The surface this 85-residue minibinder covers on its target, a TfoX/Sxy family protein from Pleionea, is a largely nonpolar patch of helices and adjoining loops, including the tail of the chain shown. Every structure and binding effect described here is inferred by computation, not observed in an experiment.

Target sequence: MTKTSTMAPIESLRNLGPKSAQWLAAIDVYTYDDLQKLGPVTAYRLLQSAGYKVSLSLLYAMYGALEDLVWNQLPQTTKDDLIAALNDQPSPFA

Starting binder: SEELLRRVERVVAGDPELARAFERIVKADGEFLLMLLKVLYKRIEVEGLKREDAGKFNEDQALVLLMTFEIEENDPEAMREIARQ

In silico complex, binder last:
Amino acid sequence: MTKTSTMAPIESLRNLGPKSAQWLAAIDVYTYDDLQKLGPVTAYRLLQSAGYKVSLSLLYAMYGALEDLVWNQLPQTTKDDLIAALNDQPSPFA
Amino acid sequence: SEELLRRVERVVAGDPELARAFERIVKADGEFLLMLLKVLYKRIEVEGLKREDAGKFNEDQALVLLMTFEIEENDPEAMREIARQ
């Protein structure tokens, strides 16, 4: 059995809470499955571009929520990969 | 959707600053622009953002917020379709 239901609401996921759930609801992310399909990097980019004051901690938190890992205990290689993925996507904002 | 992007382009065509921003952003990632327009529309509805709130955003964010208002005013069916994406 998986540790987390794919229909689990955002606020019930590890690392995430009511504020994260409110922001993610603005981009139509309500459940684990929604976050997984959109992906944490795209969710971060949308929130940032829409004017939310996001931080890399939120990026790590969303990844950890999907993998059931505490955000500040992610392997450094995982953090590096997330940052590389963020930098590799085209930014329309110069 | 390419059709939705063409409708947005038509809406902003009369405002040179918005038209230039549209061209720049679509060249980089038109589908991202559509997702961002959806998010900003929802923020407008939920938070009650107004055009004068554009000053609270950086330059490119402000321009996309203004595009959202222009679409809602001038082609509301396109805005509804974007929101459905």

Each trial makes replacements in the working design, the best binder so far.

## Trial 1: position 47

Problem. Binder E47, in helix 3, grazes target Y52. Is the binder predicted to improve with E to D at position 47?

Solution. It appears not; little changes, and the working design stays. The shorter acid still grazes Y52, so its length seems to matter little.

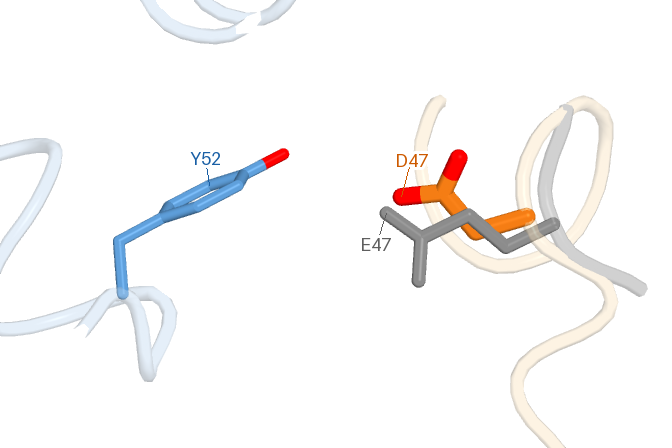
E to D at position 47 beside target Y52, with the old side chain gray, the new one orange and target residues blue. Dashes in these pictures mark polar contacts in a single prediction; the text goes by what most predictions agree on, which may be fewer bonds.

## Trial 2: positions 43 and 61

Problem. Binder R43, in helix 3, hydrogen-bonds to the target's A50 backbone and rests against Y52. Binder Q61, in helix 5, bonds to the target's Q48 backbone and touches S49. True or false: R to H at position 43 with Q to F at position 61 would outperform the working design in predicted binding.

Solution. False, it would fall far behind, and both are dropped. The variant has no reliable placement on the target. Histidine lacks arginine's reach and phenylalanine cannot donate a side-chain hydrogen bond, so either could be responsible.

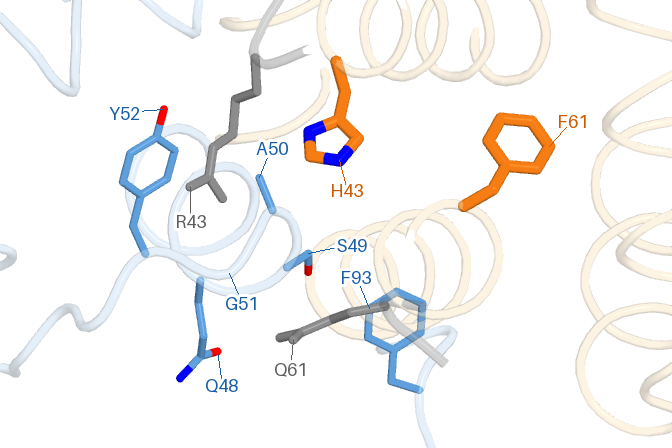
R to H at position 43 and Q to F at position 61, overlaid on the earlier pose near target Q48, S49, A50 and Y52.

## Trial 3: positions 36 and 47

Problem. In helix 3, binder L36 nestles against target S49, A50 and F93, while binder E47 skims Y52. What does L to Q at position 36 with E to M at position 47 do to predicted affinity?

Solution. It lowers it sharply, leaving the binding arrangement uncertain, and neither is kept. A polar amide in leucine's mostly nonpolar surroundings is the likelier cause, though the replacements are not separated.

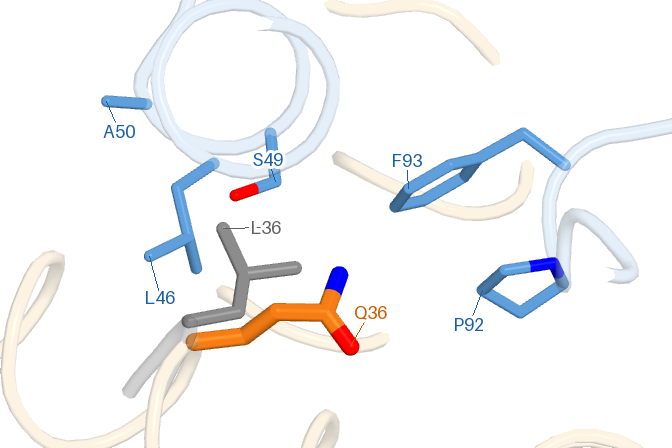
L to Q at position 36, near target S49, A50 and F93.

## Trial 4: position 57

Problem. Binder F57, in a loop, lies against target G51. Could F to D at position 57 weaken the modelled interaction?

Solution. Yes, it likely weakens it greatly, and F57 stays. No dependable complex emerges. Glycine leaves its backbone exposed, a surface that a flat ring probably covers much better than a small, charged group.

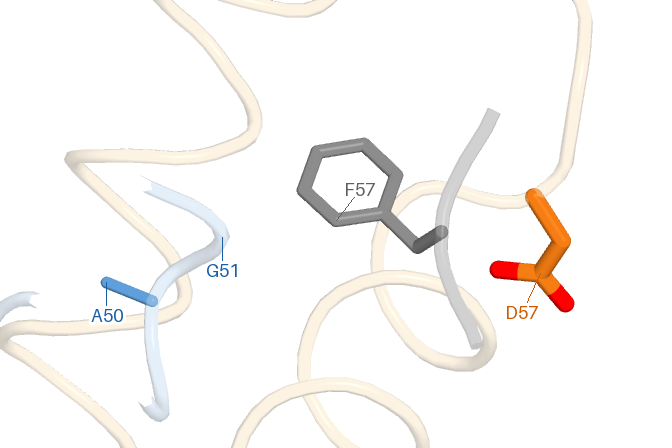
F to D at position 57, overlaid on the earlier pose near target A50 and G51.

## Trial 5: positions 43 and 57

Problem. Binder R43 engages target A50 and Y52, and binder F57 covers G51. Might R to K at position 43 with F to I at position 57 make a weaker binder?

Solution. Yes, a much weaker one is predicted, with no settled position, and both are discarded. Keeping a positive charge and a nonpolar side chain is not enough here. The flat shape of either original may matter.

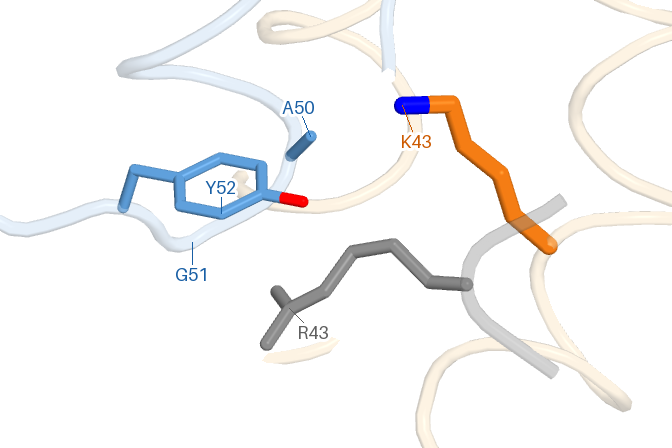
R to K at position 43, overlaid on the earlier pose near target A50, G51 and Y52.

## Trial 6: positions 32 and 61

Problem. Binder F32, in helix 3, spans target R45, L46, S49 and P92; binder Q61 meets Q48 and S49. Is the binder improved by F to L at position 32 with Q to S at position 61?

Solution. It appears not; predicted binding worsens greatly, and neither is retained. The variant cannot be placed with confidence. Both side chains shrink, so lost packing, a lost hydrogen bond or both could explain it.

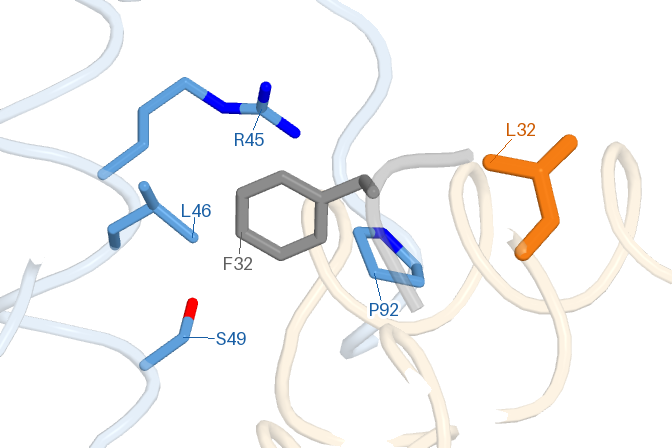
F to L at position 32, overlaid on the earlier pose near target R45, L46, S49 and P92.

## Trial 7: position 25

Problem. Binder I25, in helix 2, presses against P92 and F93 in the target's tail. True or false: I to A at position 25 would outperform the working design in predicted binding.

Solution. True, and this becomes the working design. The alanine touches only F93, and binder Q61 loses contact with target S49. Those losses do not explain the gain; perhaps the smaller side chain gives the tail room, or alanine steadies the helix.

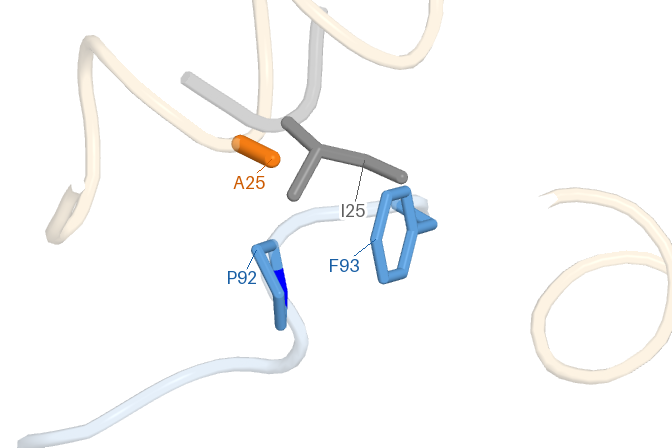
I to A at position 25, beside target P92 and F93.

## Trial 8: position 43

Problem. Binder R43 bonds to the target's A50 backbone and leans on Y52. What does R to F at position 43 do to computed affinity?

Solution. It lowers it steeply, so R43 remains. No trustworthy arrangement is found. A ring could in principle lie against Y52, but it cannot supply the backbone hydrogen bond, which suggests that bond matters.

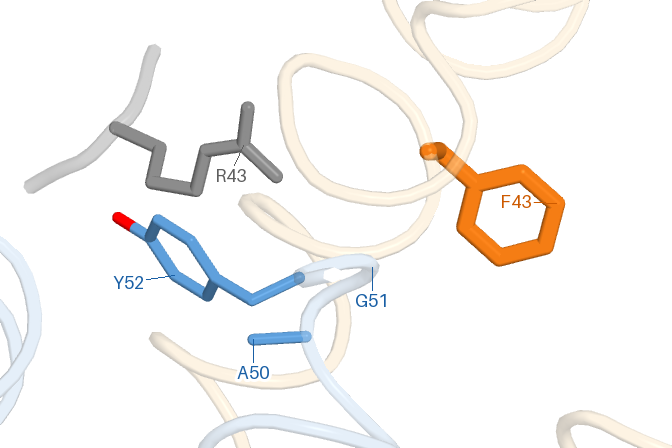
R to F at position 43, overlaid on the earlier pose near target A50, G51 and Y52.

## Trial 9: position 60

Problem. Binder D60, in helix 5, sits against target F93. Could D to L at position 60 weaken the predicted interaction?

Solution. Yes, it likely weakens it severely, and the replacement is dropped. Leucine looks like a natural partner for phenylalanine, yet the binding geometry becomes uncertain. This spot may need a compact, polar side chain.

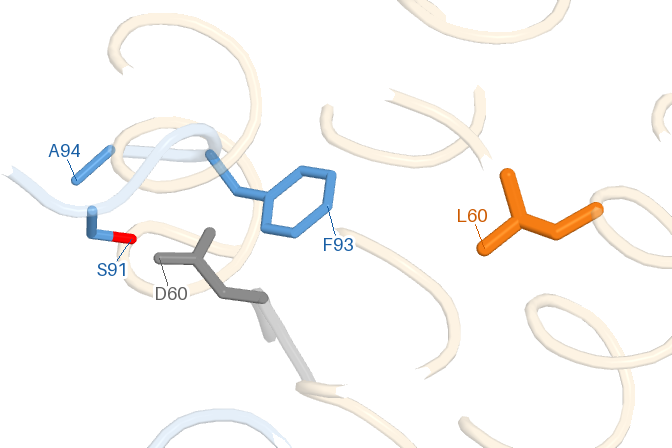
D to L at position 60, overlaid on the earlier pose near target S91, F93 and A94.

## Trial 10: positions 43 and 57

Problem. Binder R43 holds target A50 and Y52, with binder F57 against G51. Would R to M at position 43 with F to Y at position 57 give a weaker binder?

Solution. Yes, a weaker one is predicted, and neither is kept. M43 only brushes target A50, and Y57 only brushes A50 and G51. Binder L40 also loses target A50, and binder K42 loses A26. The missing backbone bond is a plausible cause, but tyrosine's added hydroxyl may contribute.

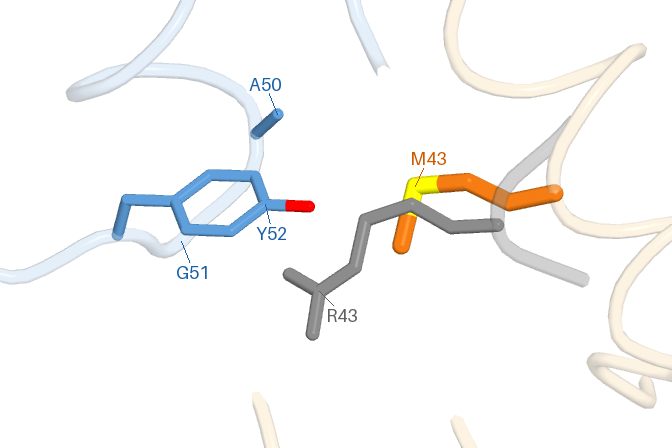
R to M at position 43, near target A50, G51 and Y52.

## Trial 11: positions 33 and 72

Problem. Binder L33, in helix 3, and E72, in helix 5, make no steady target contact. Is the binder improved by L to F at position 33 with E to A at position 72?

Solution. It appears so; predicted binding strengthens, and both join the working design. F33 lightly touches target F93, while A72 stays off the interface. Binder R43 and E47 each gain a hydrogen bond to target Y52. The new ring may help enclose F93, or the pair may adjust the binder's fold; neither can take sole credit.

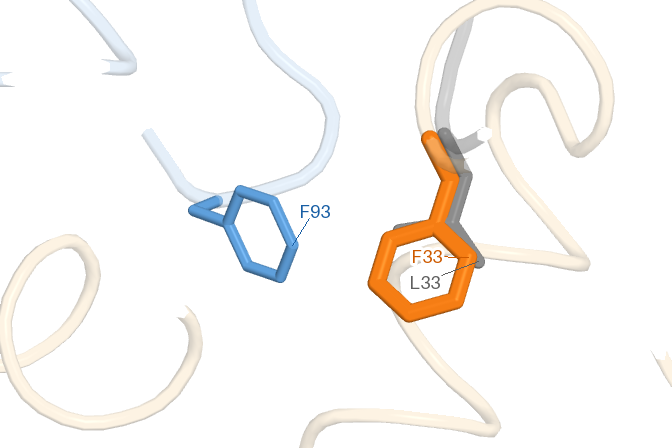
L to F at position 33, near target F93.

## Trial 12: position 43

Problem. Binder R43 now bonds to both target Y52 and the A50 backbone, and still rests on Y52. True or false: R to H at position 43 would outperform the working design in predicted binding.

Solution. False, it would do far worse, and arginine stays. Histidine keeps both interactions with Y52 but misses the A50 backbone. Binder Q61 regains target S49, while binder K42 loses A26 and binder E47 loses its Y52 bond. As in trial 8, the backbone bond looks important.

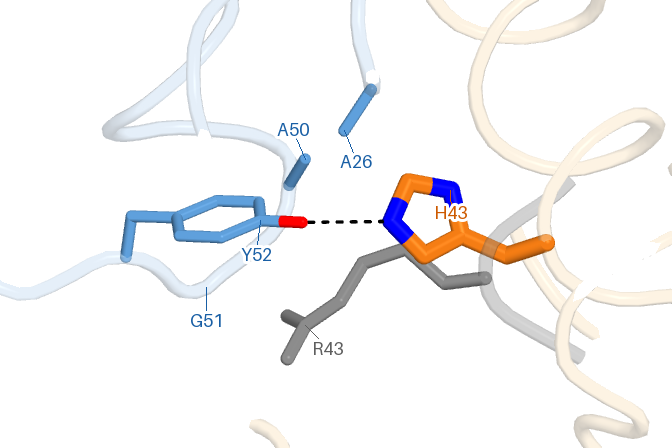
R to H at position 43, near target A26, A50 and Y52.

## Trial 13: position 36

Problem. Binder L36 fits among target S49, A50 and F93. What does L to Y at position 36 do to expected affinity?

Solution. It lowers it greatly, so L36 is retained. Tyrosine touches S49 and bonds to its backbone, but loses A50 and F93. Binder Q61 also bonds to that backbone, while binder R43 loses its bond to target Y52. The new hydrogen bonds apparently cannot replace leucine's nonpolar fit.

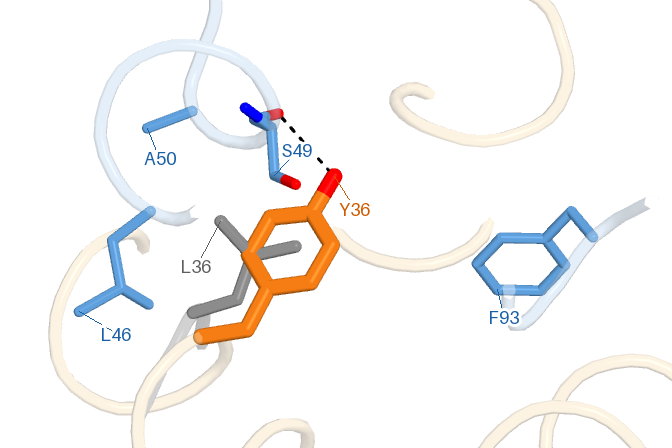
L to Y at position 36, near target S49, A50 and F93.

## Trial 14: position 32

Problem. Binder F32 now lies across target R45, L46 and S49. Could F to M at position 32 weaken the modelled interaction?

Solution. Unlikely; it should stay similar, and F32 is kept. Methionine meets target L46 and F93. Binder V39 gains target A26, binder Q61 regains S49 and binder N58 bonds to the A94 backbone, but binder D60 and V64 lose F93. The flexible nonpolar chain seems to permit an even trade.

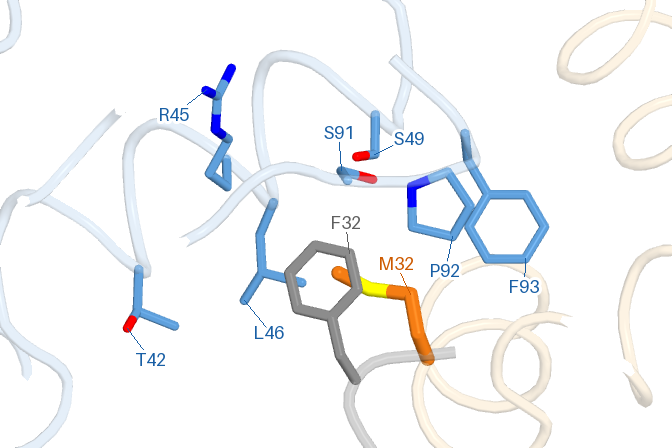
F to M at position 32, near target R45, L46, S49 and F93.

## Trial 15: position 24

Problem. Binder R24, in helix 2, just reaches target P92. Might R to W at position 24 make a weaker binder?

Solution. Not weaker, just about equivalent in prediction, so the working design stands. Tryptophan also only skims P92, suggesting a peripheral position. Binder E47 loses its bond to target Y52 at no evident cost.

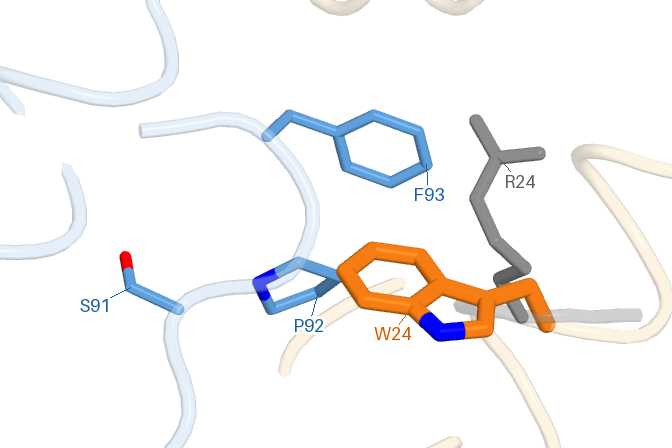
R to W at position 24, near target S91, P92 and F93.

## Trial 16: positions 25 and 60

Problem. Binder A25 and D60 both touch target F93. Is the binder improved by A to L at position 25 with D to L at position 60?

Solution. It appears not; predicted binding worsens sharply, with no reliable placement, and both are dropped. Leucine at 60 does similar damage alone in trial 9, so this says little about leucine at 25.

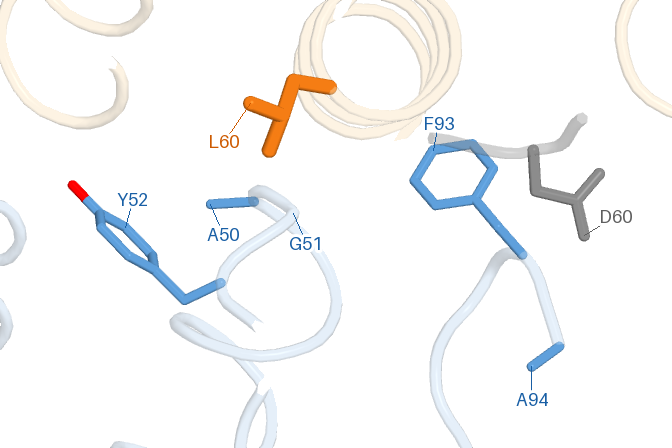
D to L at position 60, overlaid on the earlier pose near target F93 and A94.

## Trial 17: position 38

Problem. Binder K38, in helix 3, forms a salt bridge with target D28. True or false: K to R at position 38 would outperform the working design in predicted binding.

Solution. False, the two would roughly tie, and K38 stays. Arginine keeps the salt bridge, so either long, positive side chain seems to serve.

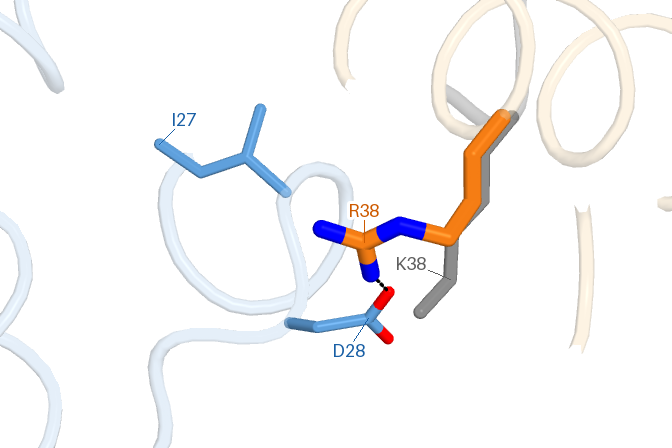
K to R at position 38, beside target I27 and D28.

## Trial 18: positions 60 and 64

Problem. Binder D60 and V64, a turn apart in helix 5, both contact target F93. What does D to N at position 60 with V to A at position 64 do to predicted affinity?

Solution. It raises it, and both are carried forward. N60 touches target P92 and F93, and A64 keeps F93. Binder M67 gains F93, binder F32 gains T42 and binder N58 bonds to the A94 backbone, although binder R43 and E47 lose their bonds to Y52. Removing a charge and trimming bulk may let the tail settle closer, but the two effects are not separated.

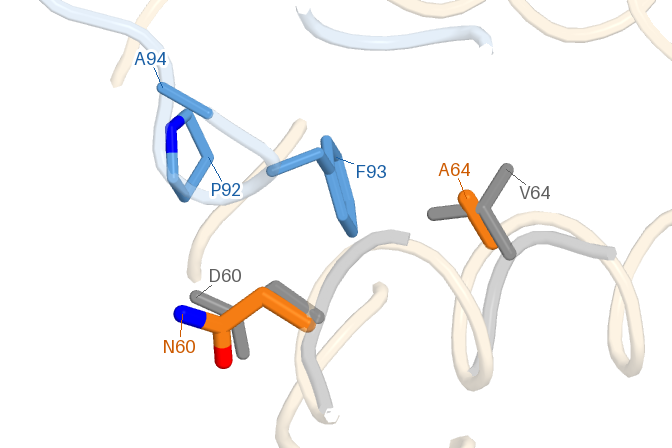
D to N at position 60 and V to A at position 64, near target P92, F93 and A94.

## What this target wants

The best design comes from trial 18 and carries A25, F33, N60, A64 and A72. It is predicted to bind far better than the starting binder, with a confidently modelled interface.

Final binder: SEELLRRVERVVAGDPELARAFERAVKADGEFFLMLLKVLYKRIEVEGLKREDAGKFNENQALALLMTFEIAENDPEAMREIARQ

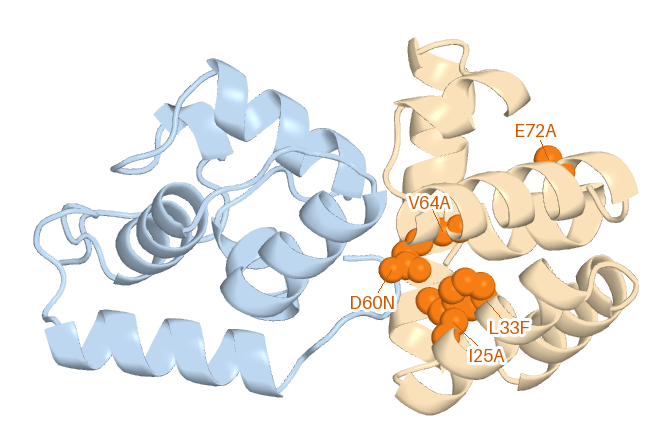
The whole final complex, target pale blue and binder pale orange, with side chains that differ from the start as orange spheres.

The predictions favor a nonpolar face on binder helix 3, where F32, M35, L36, V39 and L40 together cover target I27, L46, S49 and A50. Position 32 accepts phenylalanine or methionine, while 36 favors leucine over tyrosine and probably over glutamine.

Around that face, they favor arginine at binder position 43, bonded to the target's A50 backbone, and phenylalanine at 57, over G51. Every variant altering either fares worse. Lysine or arginine at binder position 38 pairs with target D28, as does binder K42, which is never varied. Binder Q61 bonds to the target's Q48 backbone, but is never replaced alone.

Target F93 seems best enclosed with room to spare: small alanines at binder positions 25 and 64, compact, polar asparagine at 60, and F33, L36 and M67 completing the pocket. Of the replacements there, only alanine at 25 is shown to help on its own. The predictions argue against leucine at 60, aspartate at 57, trading nonpolar fit at 36 for hydrogen bonds, and giving up the backbone bond at 43.